# Fitting a minibinder to a Flavobacteriaceae endonuclease

A tyrosine stood out on one helix of the target, a Flavobacteriaceae endonuclease, offering both a ring to lean on and a hydroxyl for hydrogen bonding. Nearby loops and strands added a largely nonpolar surface. All structures and binding effects described here were computed, and none was measured.

Target sequence: MSNIQNFKEWRAEEMVKVFLLKSGFKFEIETFPTPMFDLFVKFKTNSNVKFAIEVKTKIRFQSRINKQMSALKTYRDAGLINIPVLLIKVDEKEEESEFDFLVFPSFKENKLLIRNEFKFIKLNKENFKMKMNSIEKWYAEK

Starting binder, 63 residues: MTERQRRILALAERGVEQGNHREVISIIAIVFWQLNEPVDIEALERMTPDELIDTLREVLERE

The two are predicted to dock like this:
Amino acid sequence: MSNIQNFKEWRAEEMVKVFLLKSGFKFEIETFPTPMFDLFVKFKTNSNVKFAIEVKTKIRFQSRINKQMSALKTYRDAGLINIPVLLIKVDEKEEESEFDFLVFPSFKENKLLIRNEFKFIKLNKENFKMKMNSIEKWYAEK
Amino acid sequence: MTERQRRILALAERGVEQGNHREVISIIAIVFWQLNEPVDIEALERMTPDELIDTLREVLERE
């Protein structure tokens, strides 16, 4: 039985993995068959530097994102979520993919905060490097 | 156990009480990954709720 939507979601995750491989960073990538996050990523250059990625193909369903944000706050308050989390919206046209943090480094607060509003930017090497530098700096300064 | 560890365990215990088996497995998997320890998801999926909580307690105590 065909499941076109499951294929699109799988393809979106594979596109992100390919992007990571071409990003200029050396990562170790894990995928767990759990519903929490799609990709779990460690820097090969420093395995203490970790982040997770949530991949979405449809952002117009804001209520689904808001529900996930509520669950993330619960996990954050318990101390379970102690790594940055990127939200990547994958467009089927590839060049229109964009991303922002769900859970972002805050140097002022010296902790990880959950983002309530997104300022999505185009997913490309330059923009991605800015986010990775932010993650690396936060780990180095904490 | 640290305060953080107790809170994580309590979160999983509430997941058991709510019958949310997949959430409990997800919590355990995240803890294993953060410790750089391999996790066998299929083994976790076969566990009872009590076994899942025992597994979580054991891995947290290794932190």
């Amino acid at each position: 039985m065909s499941n076109i939507q499951n294929f699109k979601e799988w393809r979106a995750e594979e596109m992100v993995k390919v992007f990571l491989l071409k990003s200029g960073f050396k990562f170790e990538i894990e995928t767990f068959p759990t519903p929490m996050f799609d990709l779990f990523v460690k820097f090969k250059t420093n395995s203490n530097v970790k982040f997770a990625i949530e991949v979405k193909t449809k952002i117009r369903f804001q209520s689904r994102i808001n529900k996930q944000m509520s669950a993330l706050k619960t996990y954050r308050d318990a101390g379970l979520i102690n790594i940055p989390v990127l939200l990547i919206k994958v467009d089927e046209k590839e060049e229109e993919s964009e991303f922002d943090f769900l859970v972002f480094p805050s140097f002022k607060e010296n902790k990880l905060l959950i983002r309530n509003e997104f300022k999505f930017i185009k997913l490309n090497k330059e923009n991605f490097k800015m986010k990775m530098n932010s993650i690396e700096k936060w780990y180095a300064e904490k | 156990m640290t305060e953080r560890q107790r809170r994580i365990l309590a979160l999983a215990e509430r997941g058991v009480e709510q019958g949310n088996h997949r959430e409990v497995i997800s919590i355990i998997a995240i803890v294993f990954w953060q410790l750089n320890e391999p996790v066998d998801i299929e083994a976790l999926e076969r566990m009872t709720p009590d076994e899942l909580i025992d597994t979580l307690r054991e891995v947290l105590e290794r932190e």

The binder's first helix met target residues Tyr75 and Asp77 to Leu80. Its second helix placed Glu23 against the tyrosine and Trp33 among the target's Phe32, Phe40 and Lys50. Each candidate added mutations to the baseline, the best binder so far.

## Candidate 1

R7L, S26R and N36M came out far behind the starting design in the prediction. Leucine in helix 1 kept touching target Ala78 but could not replace arginine's hydrogen bond to the Asp77 backbone. In the loop after helix 2, methionine likewise traded a hydrogen bond with target Lys42 for packing, while binder Arg26 reached target Pro35 and Tyr75. The lost bonds may have contributed.

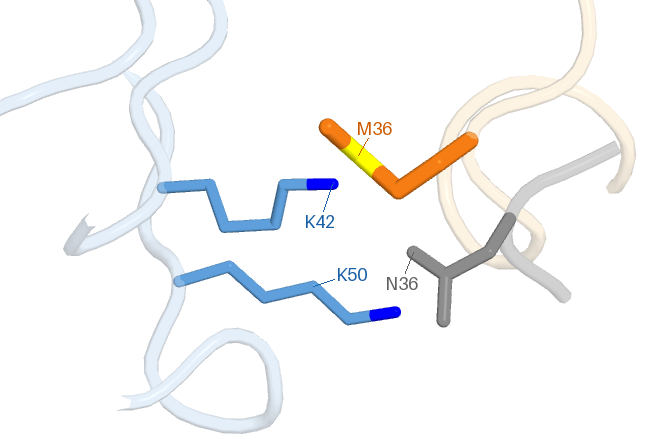
N36M beside target Lys42 and Lys50, with the old side chain gray, the new one orange and target residues blue. Here and below, any dashes link polar atoms that lie close in one sampled model; the text goes by what most predictions agree on, which may be fewer bonds.

## Candidate 2

With I8V, S26E and I30E, the design was far less likely to bind, by the model, and could not be placed reliably on the target. Binder Ile30 had rested against target Met36, Phe40 and Leu80, an oily patch probably ill suited to a charged glutamate.

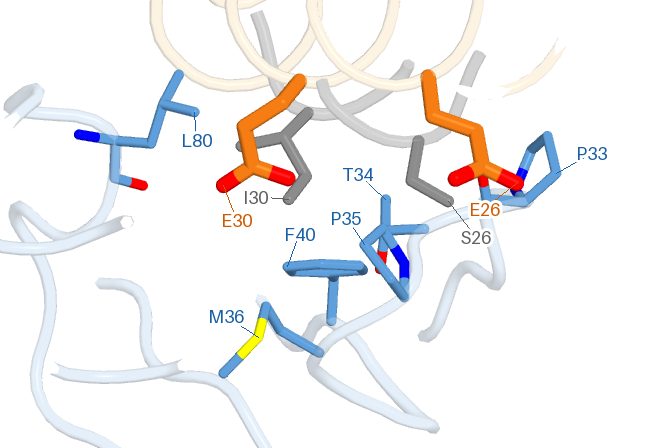
I30E and S26E with target Thr34, Met36, Phe40 and Leu80.

## Candidate 3

I8L, S26D and I27L were predicted to be severely damaging. Binder Leu8 still met target Leu80, but Leu27 only grazed it. The new aspartate stayed against target Thr34, while binder Glu23 lost its hydrogen bond to target Tyr75, perhaps because two acids now sat one helical turn apart.

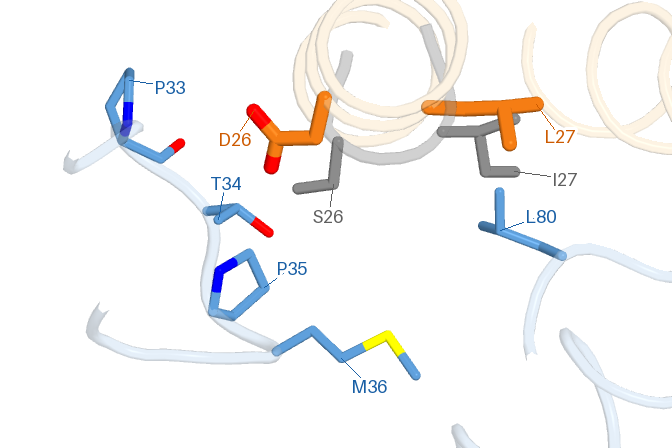
S26D and I27L with target Thr34, Pro35 and Leu80.

## Candidate 4

The prediction for R7E, I25V and I30L put them behind the baseline. Glutamate could not donate arginine's hydrogen bond to target Asp77, and leucine, branching differently from isoleucine, kept target Phe40 and Leu80 but lost Met36. Binder position 25 made no lasting contact in either form.

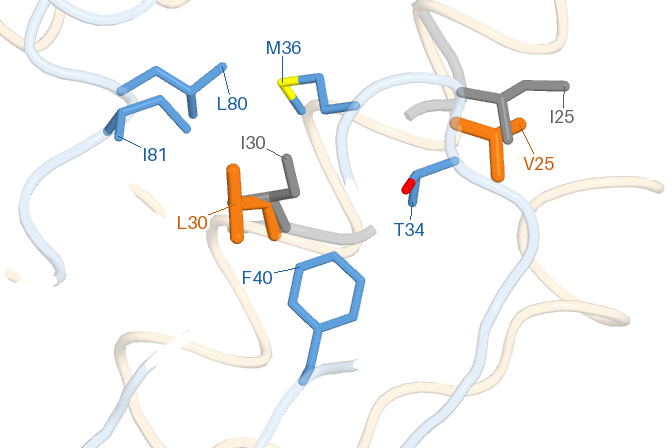
I30L and I25V with target Met36, Phe40 and Leu80.

## Candidate 5

E23D and I25F made binding less likely, by the model. Aspartate, one carbon shorter than glutamate, apparently lacked the reach to hydrogen-bond with target Tyr75. The phenylalanine found a new contact with target Pro33, which did not rescue the pair.

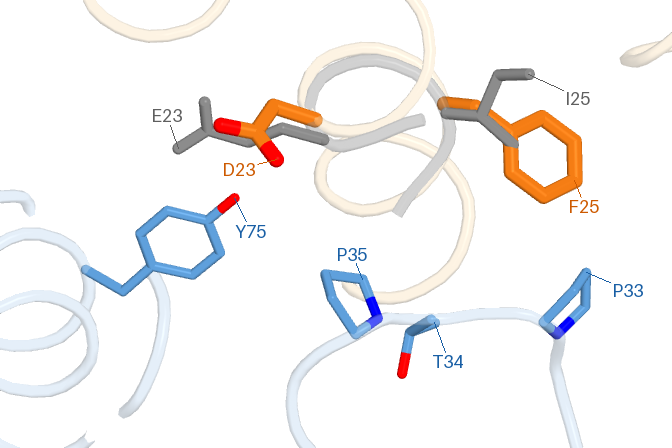
E23D and I25F with target Pro33, Pro35 and Tyr75.

## Candidate 6

Q18R and Q34M were predicted to be tolerated, with no clear gain, so the baseline stayed. At the end of helix 2, methionine exchanged hydrogen bonds to target Leu80 and Asn82 for packing against Lys50 and Ile83, possibly an even trade. Binder position 18 remained outside the interface.

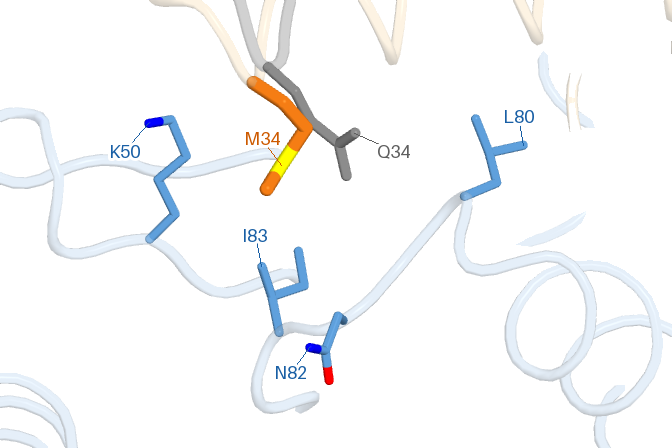
Q34M with target Lys50, Leu80, Asn82 and Ile83.

## Candidate 7

R22Y and S26Q came out about level in the prediction and were not kept. Binder Gln26 formed hydrogen bonds with target Thr34, Tyr75 and the Met36 backbone, but replacing binder Arg22 removed one to the target's Pro33 backbone. Gains and losses may have cancelled.

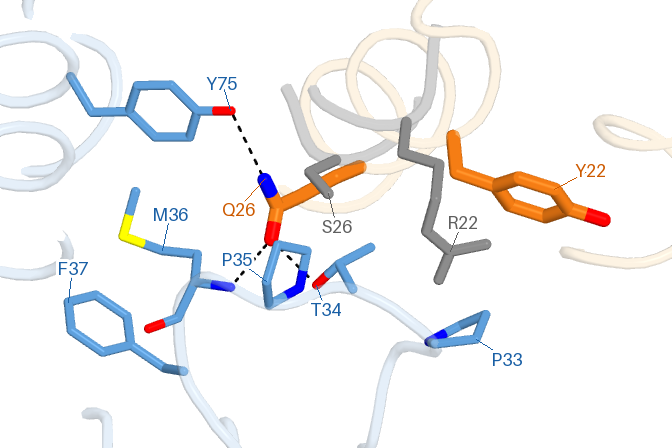
S26Q and R22Y with target Pro33, Thr34, Met36 and Tyr75.

## Candidate 8

R7K, I8V and I25V were predicted to be damaging. Lysine preserved the positive charge but not the hydrogen bond to target Asp77, suggesting that this bond needed arginine's reach and geometry. The smaller Val8 on the binder held target Leu80 and let go of Gly79.

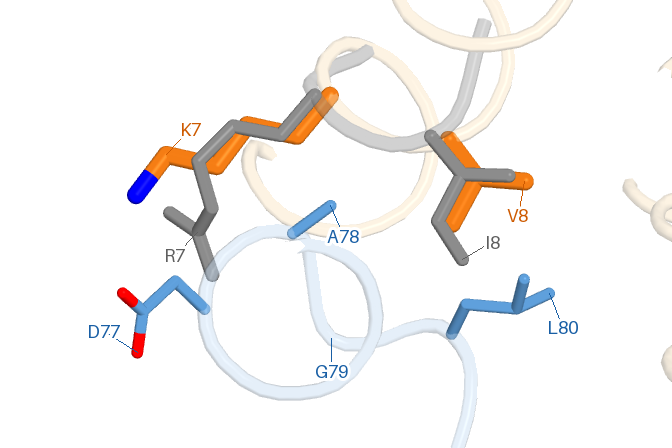
I8V and R7K with target Asp77, Ala78, Gly79 and Leu80.

## Candidate 9

A29S, V31L and Q34V came out ahead in the prediction and became the baseline. Along helix 2, serine and leucine turned glancing contacts into packing against target Phe32 and Leu80, respectively. Valine gave up glutamine's side-chain hydrogen bonds but kept the backbone bond to target Lys50. A closer fit plausibly helped, though no single mutation could be credited.

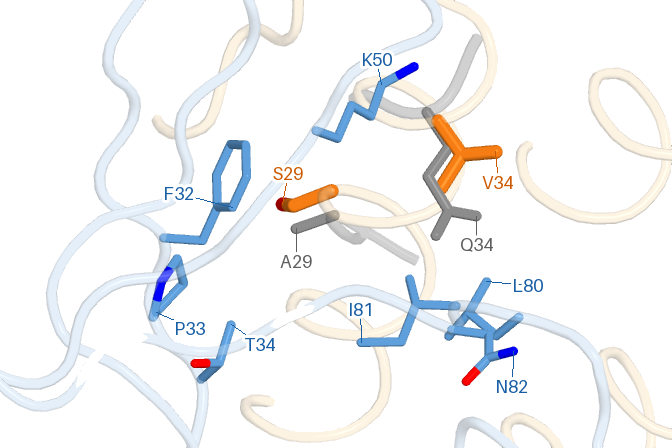
Q34V and A29S with target Phe32, Lys50, Leu80 and Asn82.

## Candidate 10

Adding S26A and L35K made the design more likely to bind, by the model, and both were carried forward. Alanine stayed against target Thr34 but lost a hydrogen bond to Tyr75 that serine had just acquired. Binder position 35 had no stable target partner before or after. These contacts did not explain the gain.

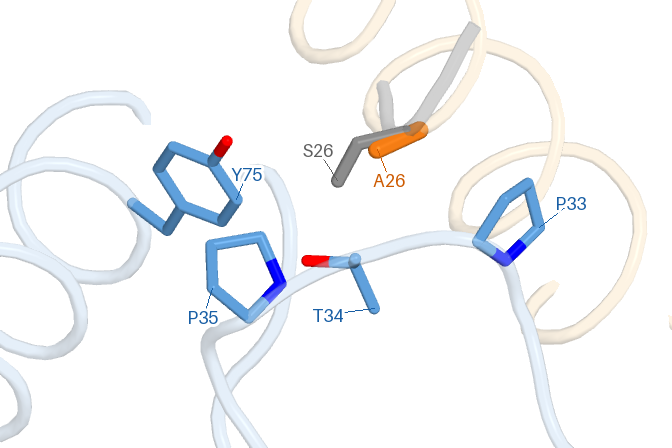
S26A with target Pro33, Thr34, Pro35 and Tyr75.

## Candidate 11

A26L, I30M and W33L fell far behind in the prediction. The binder's broad tryptophan ring had spanned target Phe32, Phe40, Val41, Lys42, Lys50, Ile81 and Ile83, whereas leucine reached only the phenylalanines. That was a likely cost, although binder positions 26 and 30 also changed partners, with Met30 losing target Tyr75.

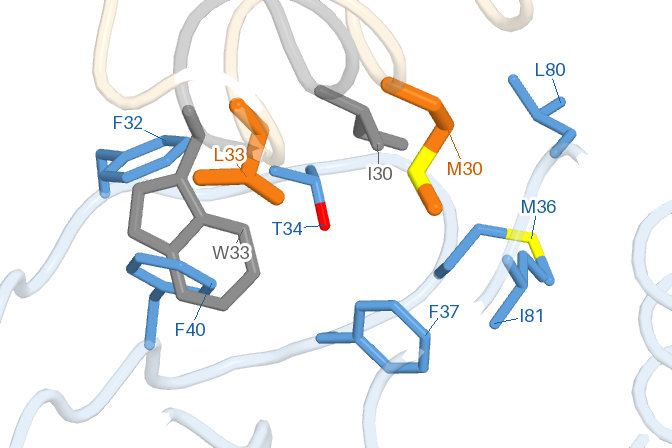
W33L and I30M with target Phe32, Met36, Phe40 and Leu80.

## Candidate 12

I28V and S29T were predicted to be advantageous and joined the baseline. Threonine sat against target Phe32 as serine had, and binder Val39 regained contact with that ring. The extra methyl group may have improved the fit, but binder Val28, despite lacking a lasting target contact, could also have contributed.

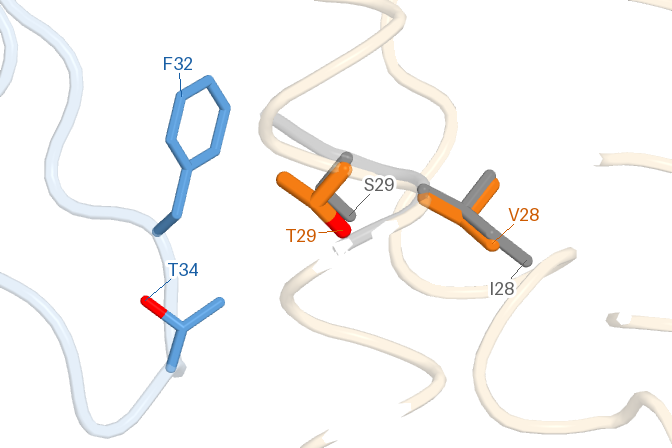
S29T and I28V with target Phe32 and Thr34.

## Candidate 13

A26G and V39L left the design less likely to bind, by the model. Without alanine's methyl group, binder position 26 hardly reached target Thr34, and glycine's flexibility may also have loosened helix 2. The leucine in the loop maintained contact with target Phe32.

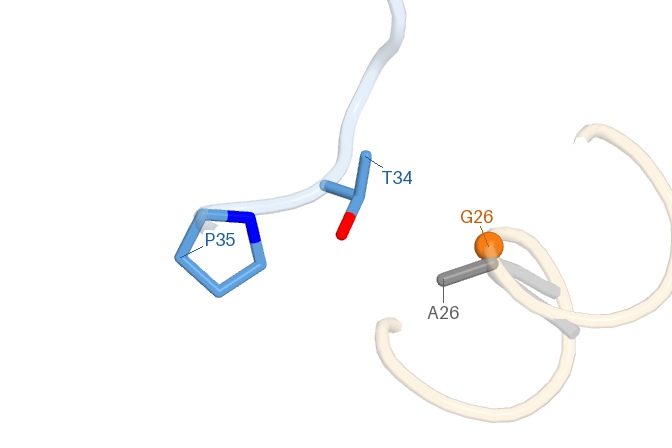
A26G with target Thr34 and Pro35.

## Candidate 14

Together, R4H and T29V were predicted to be highly damaging. Binder Arg4 had lain against target Gly79 and hydrogen-bonded to its backbone, while the shorter histidine merely brushed that loop. Valine still met target Phe32, so the visible loss was in helix 1, though removing threonine's hydroxyl may have mattered too.

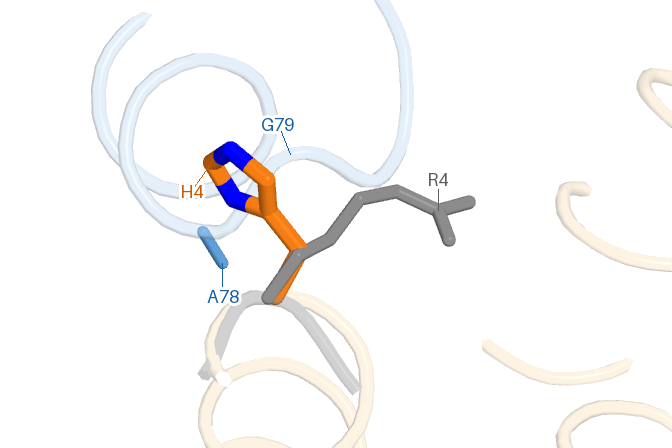
R4H with target Ala78 and Gly79.

## Candidate 15

The design carrying W33L and V34Y was much less likely to bind, by the model. Tyrosine added contact with target Ile83, but leucine touched only target Pro33 and Phe40. This again pointed to a surface too wide for leucine to cover, although W33L was never tried alone.

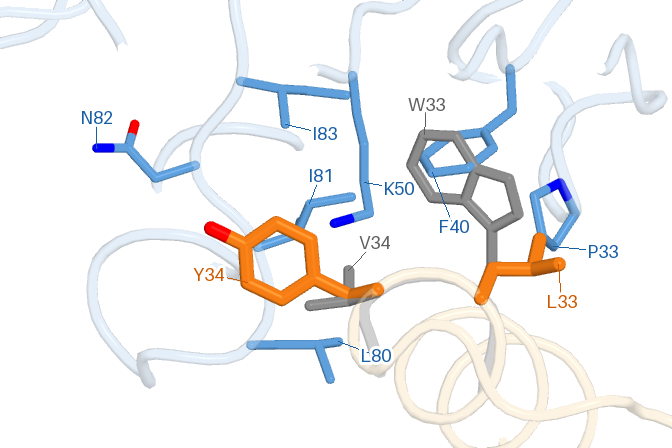
W33L and V34Y with target Pro33, Phe40, Lys50 and Ile83.

## Candidate 16

R22F, I30W and V39I came out far behind in the prediction. Binder Phe22 picked up target Thr34, and Ile39 stayed on target Phe32. The new tryptophan reached target Phe37, Phe40 and Ala52 but left Tyr75, and binder residues 8, 26 and 27 each lost a contact. Its bulk may have displaced the helices.

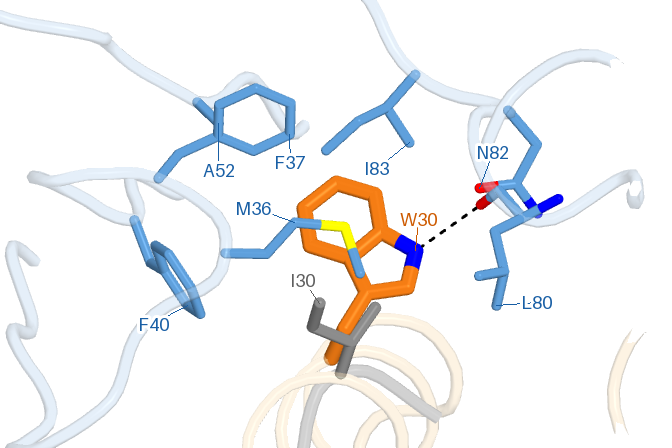
I30W with target Met36, Phe37, Phe40, Ala52 and Leu80.

## Candidate 17

For L11F, R22W and A26D, the predicted damage was large. Binder positions 11, 27 and 30 all lost contact with target Tyr75, and the new tryptophan found no steady partner. The larger phenylalanine, or aspartate's charge beside target Thr34 and Pro35, could have disturbed this nonpolar cluster.

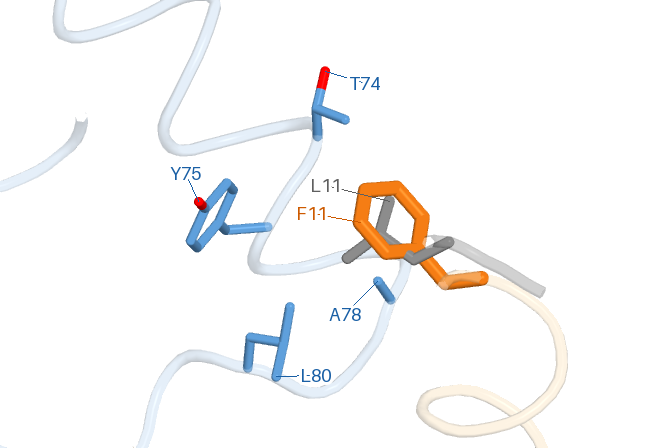
L11F with target Thr74, Tyr75, Ala78 and Leu80.

## Candidate 18

T29S and V34Q, both returns to earlier residues, trailed the baseline in the prediction. Serine still touched target Phe32, while glutamine kept the backbone bond to target Lys50 but lost valine's contact with Ile81. Compact, branched side chains seemed to suit this pair of positions.

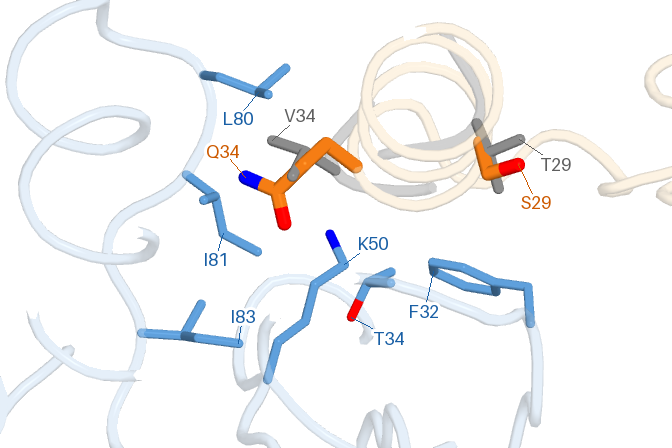
V34Q and T29S with target Phe32, Lys50 and Ile81.

## Candidate 19

R4M, E23T and I27E made binding far less likely, by the model. Methionine lost the hydrogen bond to target Gly79, and threonine lost the one to Tyr75. Binder Glu27 bonded to that tyrosine instead but gave up target Leu80, suggesting that a relocated hydrogen bond could not offset the other losses.

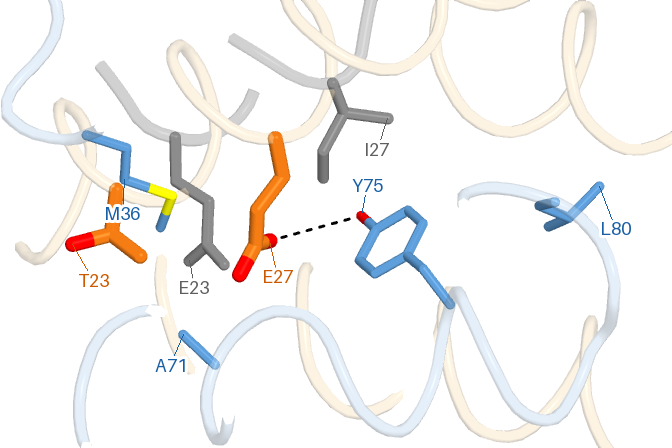
I27E and E23T with target Met36, Ala71, Tyr75 and Leu80.

## What this target wants from a binder

Candidate 12 was the best overall, far ahead of the start in the prediction and with a confidently modelled interface. It carried S26A, I28V, A29T, V31L, Q34V and L35K, all in helix 2.

Final binder: MTERQRRILALAERGVEQGNHREVIAIVTILFWVKNEPVDIEALERMTPDELIDTLREVLERE

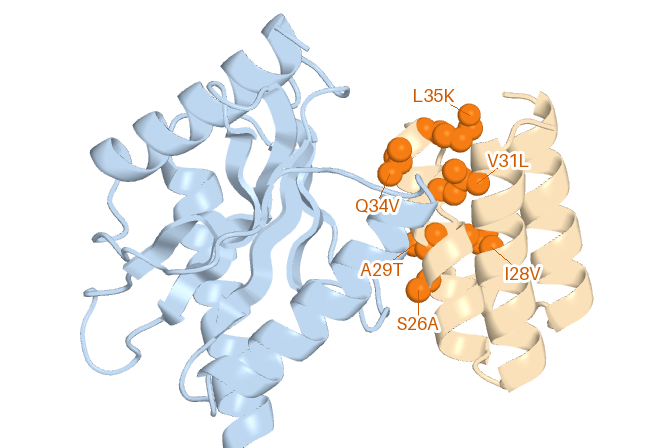
The final complex, with the target pale blue, the binder pale orange and side chains that differ from the start as orange spheres.

Because mutations came in groups, preferences at single positions remained inferences. The predictions favored a nonpolar core, with the binder's broad Trp33 across target Phe32 and Phe40, and binder Ile8, Leu11, Ile27, Ile30 and Leu31 around target Tyr75 and Leu80. They also favored long polar side chains as anchors: binder Arg4 and Arg7 for the target backbone at Gly79 and Asp77, and binder Glu23 for the tyrosine.

Compact residues completed the best modelled fit, with binder Ala26, Thr29 and Val34 against target Thr34, Phe32 and Ile81, respectively. The predictions argued against shortening the binder's anchors, shrinking Trp33, replacing Ile30, putting glycine at position 26, or placing acids at positions 26, 27 and 30.